# Reshaping a minibinder against an XRE family regulator

The starting design is a 79-residue helical minibinder that lays its second and third helices against a mostly helical, largely nonpolar surface. That surface belongs to an XRE family transcriptional regulator from Sphingomonadaceae, and the sequence used here may be just one domain of the protein.

Target: MTKPRVPDTFADAMTTVRIALGINETVRVAIAAAGRTYEKSTIYDWGNKDTGTLPSLELALAFDRAYRLAGGEDAPFRDAFAQQLESALNDADACRRSLVTESAAFVREAAEATEALFHAAQPGASSREIHRALVEAQQVERAARPLRRRLASFLRPAIRASAGKSGGTHQ

Starting binder: DKEEIIEELKKLRDELEKLNKISPDPELKTLIQIIQVMIDILKSSDDDHSDEIAEIVKILLKAFEEFFDELKKLIKEDS

The two are predicted to dock like this:
Amino acid sequence: MTKPRVPDTFADAMTTVRIALGINETVRVAIAAAGRTYEKSTIYDWGNKDTGTLPSLELALAFDRAYRLAGGEDAPFRDAFAQQLESALNDADACRRSLVTESAAFVREAAEATEALFHAAQPGASSREIHRALVEAQQVERAARPLRRRLASFLRPAIRASAGKSGGTHQ
Amino acid sequence: DKEEIIEELKKLRDELEKLNKISPDPELKTLIQIIQVMIDILKSSDDDHSDEIAEIVKILLKAFEEFFDELKKLIKEDS
């Protein structure tokens, strides 16, 4: 059910916090932060993309803080904000910089696996060295999974106002 | 079977070289070098653990192909 990913919307961030804390604790956090009462239905409304309602920034901060204190990693509202800001900028350079960052991590993992492979390919390599190369290669495969999801989101044409540049057939 | 893996690695290397020519990137250059090392390892590993080495390279090739498929879509849209 809970899948680790960057929330696309503030509603997704609200839902992530609610699932992690439970509805009763989420309401308590909202009351403590804002000094007023909130109903469970208000929390559910903030988690529903169709309502168009959102918590205040003060509440979003309180929800992220409570999420971290409950053992959550990252910060759902902070991440949703960052994701939407990058999307709103609609900038090919921002996409390219993100691609370079994700590629660097993948390349480092690949280089480590190749080093292990080089040692495993040497005459007289032990079964331990061969096993290490296998494990390192499997780690590269696992590292590609987050990169694949991120790259796929940048390639969705309905979300991005990409300028279809025509360079002809020359370089 | 080793020869098939080498051919797929060469295809991937050539595609990455084309991408790096269009949009030069130090990380792409490093990936191209890594692929060349894998090709060299396969060519030189005749007798010892050749089957195990080939299987390990296949795992890496699959990961690289998945990475490149997404990059290829990005370049196609920009051109």

Along binder helix 2, residues from Glu27 to Ile41 follow the target from Ala104 to Phe118. His49, in the loop that comes next, hydrogen-bonds to the backbone of target Ala125. Helix 3 then runs back across the site, from target Ile130 to Leu155.

All structures and binding effects described here are model predictions, not experimental findings. Each candidate is built on the running best and compared with it, and every mutation is in the binder.

## Glu70Gly/Glu77Ala

Binding is predicted to stay about the same. Both positions lie late in helix 3, where Glu70 rests against target Leu151 and Glu77 grazes Leu155. Gly70 hardly reaches Leu151, Ala77 has no lasting contact, and binder Ile34 loses target Thr114. These contacts seem dispensable here, but with nothing gained, the starting design remains the running best.

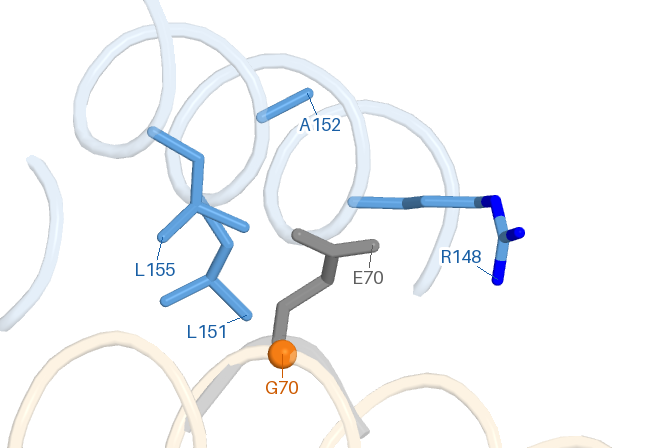
Glu70Gly near target Leu151 and Leu155, with the old side chain in gray, the new one in orange and target residues in blue. The close-ups each come from a single predicted structure, whose polar contacts are dashed; the text goes by what most predictions agree on, which may be fewer bonds.

## Glu52Lys/Leu60Ala

The modelled interaction gets weaker. Lys52 sits against target Ile130 just as the glutamate did, despite the reversed charge. In the middle of helix 3, Leu60 covered target Ala137 and Val140, and alanine holds on to neither. Binder Leu31 and Ile34 also slip from target Val107 and Thr114. A hollow left at position 60 is the likelier cause, and the pair is dropped.

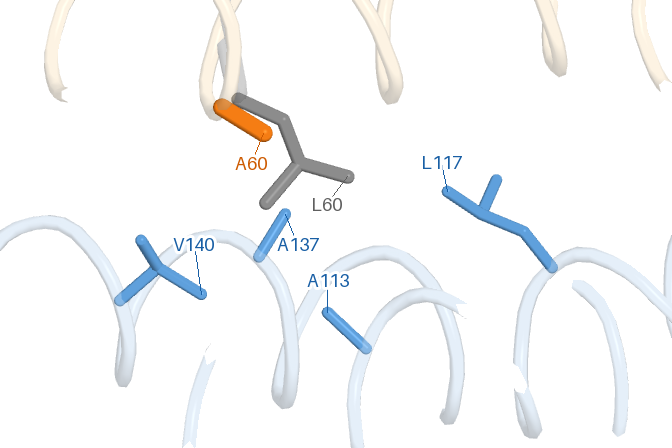
Leu60Ala with target Ala113, Leu117, Ala137 and Val140.

## Glu27Ile/Phe64Ala

This pair is predicted to impair binding and is set aside. On helix 2, residue 27 shifts from target Ala104 to Ser103. On helix 3, Phe64 lay against target Phe106 and Ala110, whereas alanine only brushes Phe106. The same helix 2 contacts with Val107 and Thr114 disappear again. Removing a broad aromatic ring from a nonpolar patch plausibly accounts for the loss.

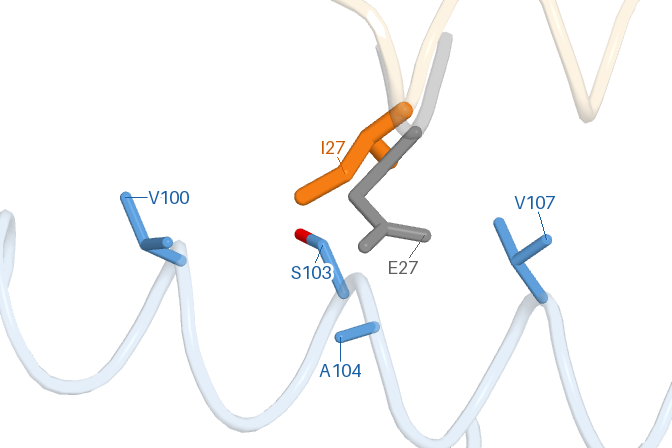
Glu27Ile beside target Ser103, Ala104 and Val107.

## Ile34Tyr/Ala63Pro

Predicted binding weakens, so neither mutation is kept. Tyr34 meets the same target residues as isoleucine: Ala110, Ala111 and Thr114. Pro63 settles against target Val140 and Glu141, which alanine only skimmed, and binder Glu77 gains Leu155. The contacts therefore do not explain the result. Proline lacks the backbone NH that a helix needs and may strain helix 3, or tyrosine may be too bulky for its spot.

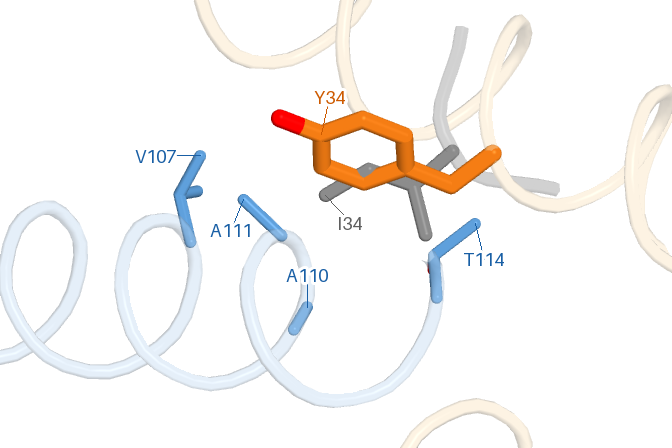
Ile34Tyr facing target Ala110, Ala111 and Thr114.

## Asp48Leu/Ile56Val

The model gives a weaker interaction, and the running best stands. Loop position 48 has no stable target contact as either residue. Val56, on helix 3, keeps isoleucine's neighbours, target Leu117, Ala133 and Leu134, while binder Ile34 loses Thr114. Valine is one carbon smaller and may fill this nonpolar pocket less well, though trading a loop aspartate for leucine could also cost something.

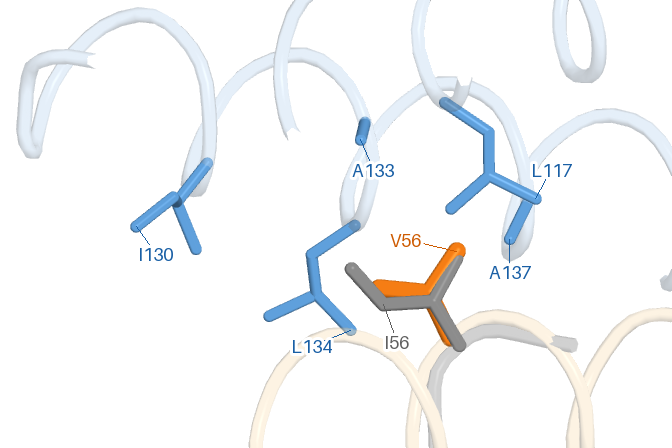
Ile56Val among target Leu117, Ala133 and Leu134.

## Ala63Gln/Leu74Val

These mutations are predicted to improve binding, and the candidate becomes the running best. Where Ala63 made only glancing contact, glutamine extends along target Val140 and Glu141 and hydrogen-bonds to Arg148. A long side chain with a polar tip suits this boundary between nonpolar and charged surface.

Farther along helix 3, Val74 meets target Leu151 and Phe154 in place of leucine's contact with Leu155, which binder Glu77 now engages. Either mutation could contribute.

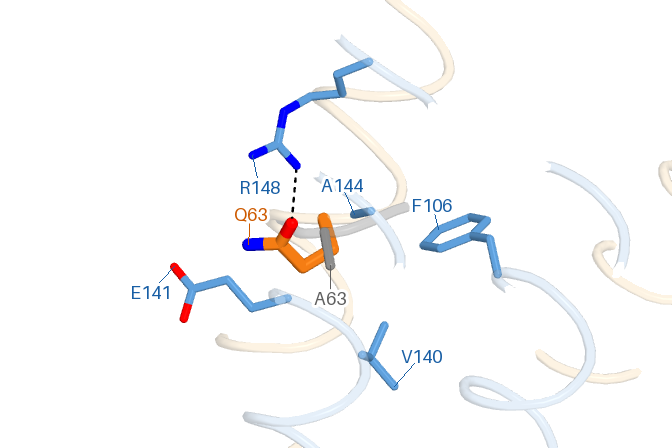
Ala63Gln with target Val140, Glu141 and Arg148.

## Glu27Ile/Ile53Glu

Binding is predicted to suffer, and the pair is discarded. Ile27 touches target Ser103 instead of Ala104 and Val107. Early in helix 3, Ile53 nestled against target Leu117, Ala120 and Ala121, and glutamate loses Ala120. Binder Gln63 picks up Phe106, but that does not rescue the candidate. The probable cost is a carboxylate among nonpolar side chains that cannot replace its hydrogen bonds to water.

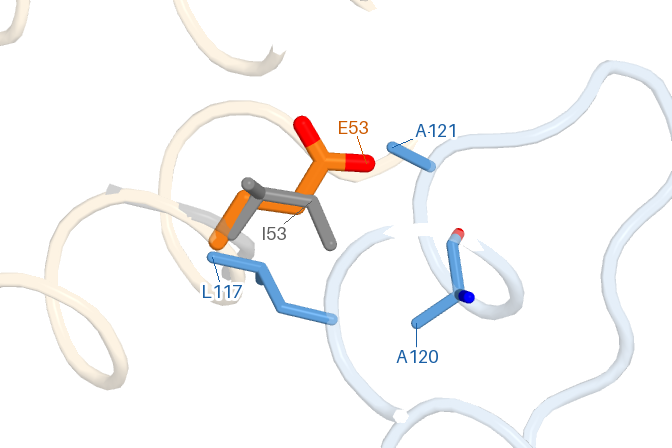
Ile53Glu against target Leu117, Ala120 and Ala121.

## Phe67Met/Glu70Lys

The modelled interaction is essentially unchanged. Met67, on helix 3, retains phenylalanine's contacts with target Phe106, Leu147 and Leu151 and adds Ala144 and Arg148. Lys70 keeps Leu151 and also lies against Arg148. A flexible hydrophobic chain can apparently stand in for the ring, although a gain there could be masked by placing lysine beside arginine. The running best stays as it is.

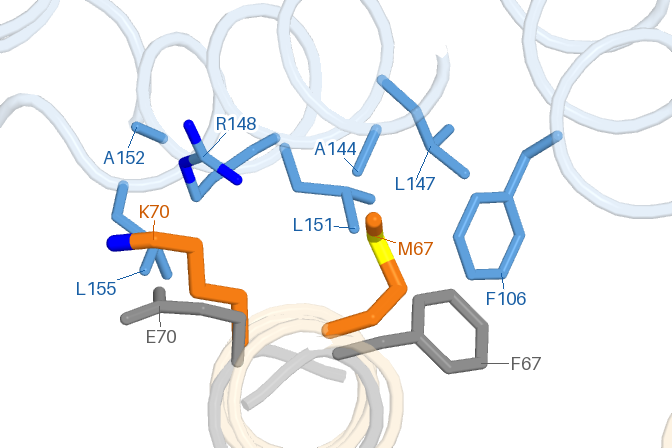
Phe67Met/Glu70Lys with target Phe106, Leu147, Arg148 and Leu151.

## Asp47Ser/Glu77Ala

The modelled interaction gets stronger, and both mutations are carried forward. Asp47 had no consistent target contact from its place in the loop. Serine hydrogen-bonds to the backbone of target Ala120 and touches Ala121, as a small polar residue can when it approaches closely.

Meanwhile Ala77 keeps only a faint contact with target Leu155, and binder Ile53 loses Leu117. Glu77Ala earlier appeared in a neutral pair, so serine is the more likely source of the gain, though it is not tested alone.

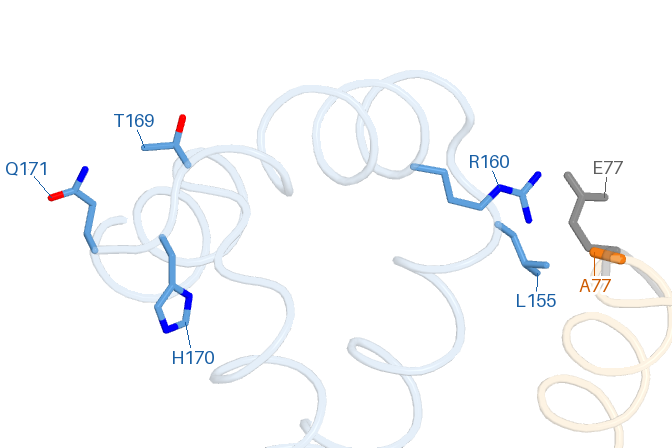
Glu77Ala with target Leu155, Arg160 and His170.

## Glu27Leu/Ile34Met

This helix 2 pair is predicted to impair binding and is not retained. Leu27 touches target Val107 as glutamate did. Met34 keeps Ala110 and Ala111 and reaches Val107 too, so the contacts offer no clear explanation. One possibility is that compact, branched isoleucine fits the shallow alanine surface better than a longer, more mobile chain.

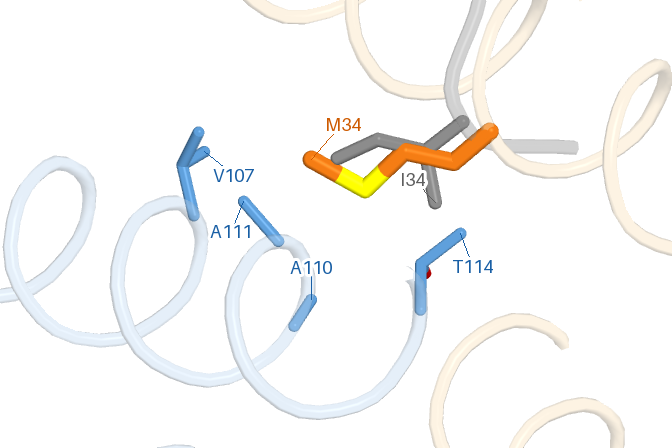
Ile34Met over target Val107, Ala110 and Ala111.

## Ser47Tyr/Phe67His

Predicted binding falls sharply. Tyr47 touches target Ala121 and Pro123 but gives up serine's hydrogen bond to Ala120. His67 stays with target Phe106 and Leu147 while losing Leu151. Since methionine was tolerated at 67, histidine's smaller size and polarity seem a likelier problem than the absence of a phenyl ring. Both mutations may share the damage, and neither is kept.

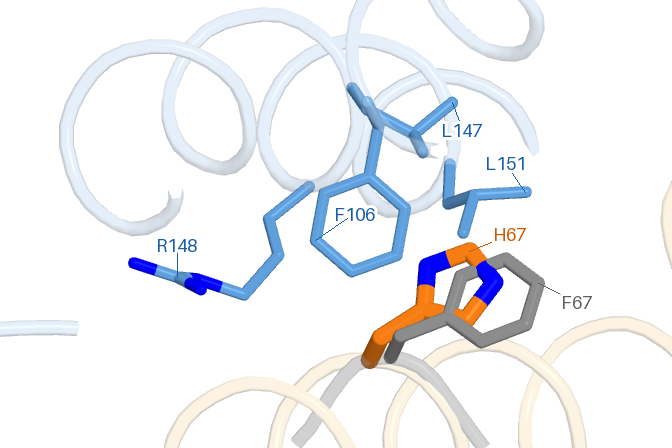
Phe67His among target Phe106, Leu147 and Leu151.

## Thr30Ile/Val74Trp

The interaction comes out weaker in the model, leaving the running best in place. Ile30 inherits threonine's contact from helix 2 to target Val107. Valine at 74 by now touches target Leu151, Phe154 and Leu155, and the much larger tryptophan loses Leu155. Its rigid ring may be awkward to seat in a space that valine already fits.

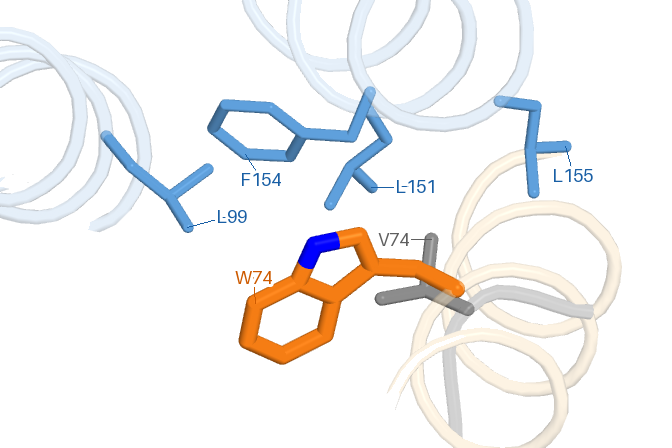
Val74Trp beside target Leu151, Phe154 and Leu155.

## Leu60Ile/Asp78His

The pair is predicted to improve binding and becomes the new running best. Near the end of helix 3, Asp78 made no regular contact, whereas histidine lies against target Phe154, a natural partner for another ring.

Ile60 keeps target Ala137 but gives up leucine's contacts with Ala113 and Val140. Elsewhere, binder Leu31 regains Val107 and Gln63 adds Ala144. Unlike alanine, isoleucine preserves the hydrophobic bulk at 60, and its shape may let the helices settle differently. The credit cannot be divided between the mutations.

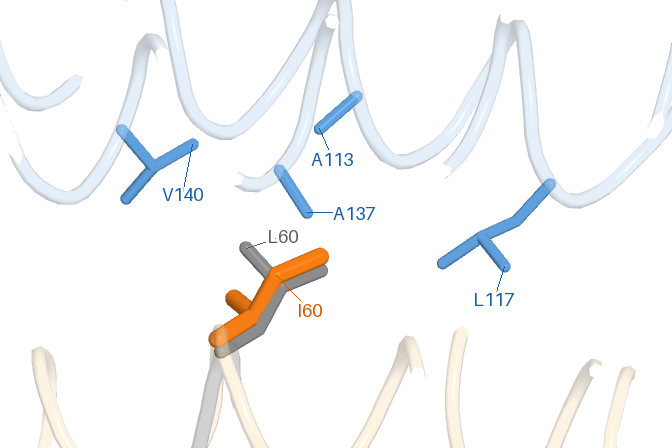
Leu60Ile with target Ala113, Ala137 and Val140.

## Ile59Phe/Ile60Tyr

Here the modelled interaction gets much weaker, and the pair is rejected. Both isoleucines sat against target Ala137 in the middle of helix 3. With the aromatic replacements, the binder cannot be placed reliably, so there are no new contacts to interpret. Adjacent large rings may simply crowd a place where the helices approach closely.

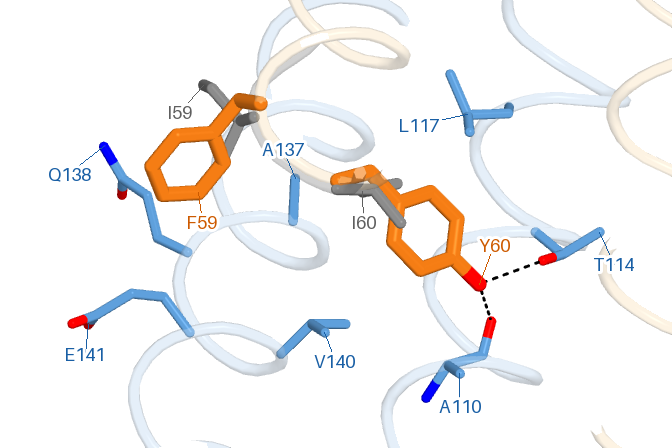
Ile59Phe/Ile60Tyr with target Leu117, Ala137, Val140 and Glu141.

## His49Asn/Ile56Thr

These changes are predicted to weaken binding and are left behind. Asn49 still touches target Ile130 but loses histidine's contact with Ala125, including the backbone hydrogen bond. Thr56 keeps target Leu117 and Ala133 and loses Leu134. As with valine, a smaller residue at 56 may underfill the pocket, now with a polar hydroxyl added. The lost loop bond could matter just as much.

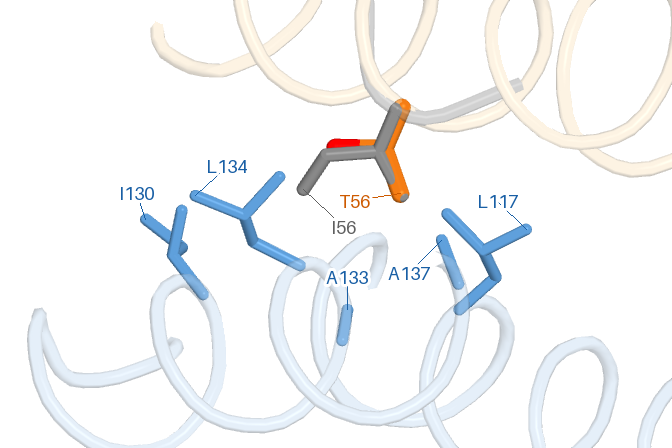
Ile56Thr among target Leu117, Ala133 and Leu134.

## Glu27Ile/Ser79Asn

Predicted binding holds about level, and the running best is unchanged. Ile27 touches target Ser103 and Val107, as glutamate does in this background. Terminal residue 79 has no persistent contact before or after. This suggests that the earlier losses involving Glu27Ile came mainly from its partners, Phe64Ala and Ile53Glu.

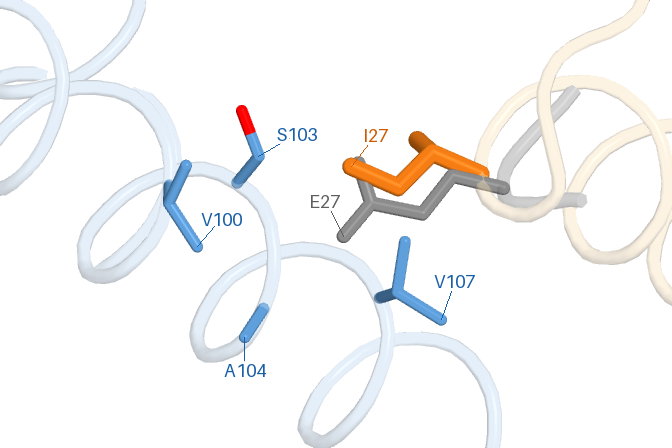
Glu27Ile next to target Ser103 and Val107.

## Ile34Thr/Glu66Thr

A large loss of binding is predicted, and the pair is dropped. Thr34 keeps target Ala110 but no longer reaches Ala111. On helix 3, Glu66 formed a salt bridge with target Arg148, and threonine touches the arginine without offering a countercharge. Binder Glu70 also loses Ala152, while Glu27 gains Ala104. Losing nonpolar cover and an ion pair together plausibly explains the size of the drop.

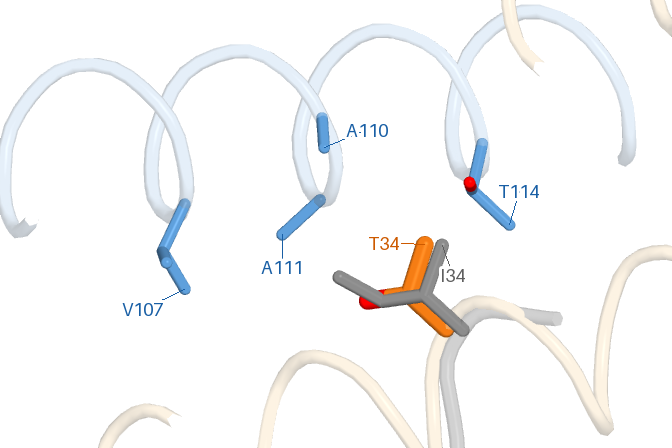
Ile34Thr facing target Ala110 and Ala111.

## The resulting design

The overall best carries Asp47Ser/Leu60Ile/Ala63Gln/Leu74Val/Glu77Ala/Asp78His. It is predicted to bind far better than the starting design, and its interface is modelled with confidence.

Final binder: DKEEIIEELKKLRDELEKLNKISPDPELKTLIQIIQVMIDILKSSDSDHSDEIAEIVKIILKQFEEFFDELKKVIKAHS

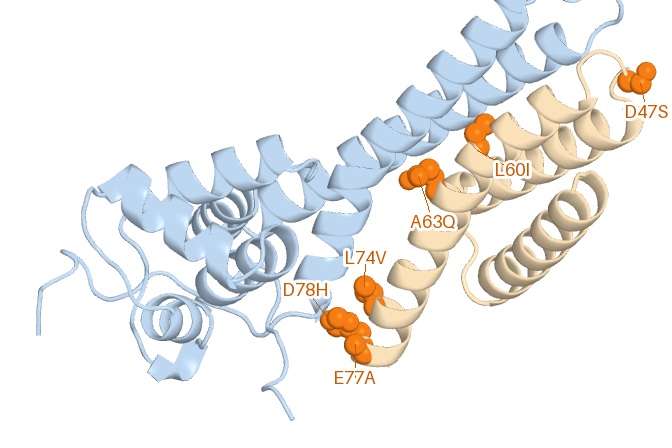
The whole final complex, with the target in pale blue, the binder in pale orange and the side chains that differ from the start as orange spheres.

## What this target wants

The predictions favor a continuous strip of well-fitted hydrophobic side chains, though each preference is inferred from paired mutations. On the binder, that means isoleucine at 34 over target Ala110 and Ala111, at 53 against Ala120 and Ala121, at 56 between Leu117 and Leu134, and at 59 and 60 by Ala137. Around target Phe106, they favor phenylalanine at binder position 64 and phenylalanine or methionine at 67. Binder Val74 and His78 cover the far end at target Phe154.

Polar groups are favored where they have a partner. Binder Gln63 and Glu66 both engage target Arg148, and His49 bonds to the backbone of Ala125. A small serine suits binder position 47, although its bond to target Ala120 is not a steady feature of the final model. Positions 27, 70 and 79 appear more forgiving.

The predictions argue against shrinking the hydrophobic residues at 56, 60 or 64, putting polar or charged groups at 34, 53, 56 or 67, and introducing proline into helix 3. They also disfavor large aromatic rings at 34, 47, 59, 60 and 74, where a close fit seems to matter more than added bulk.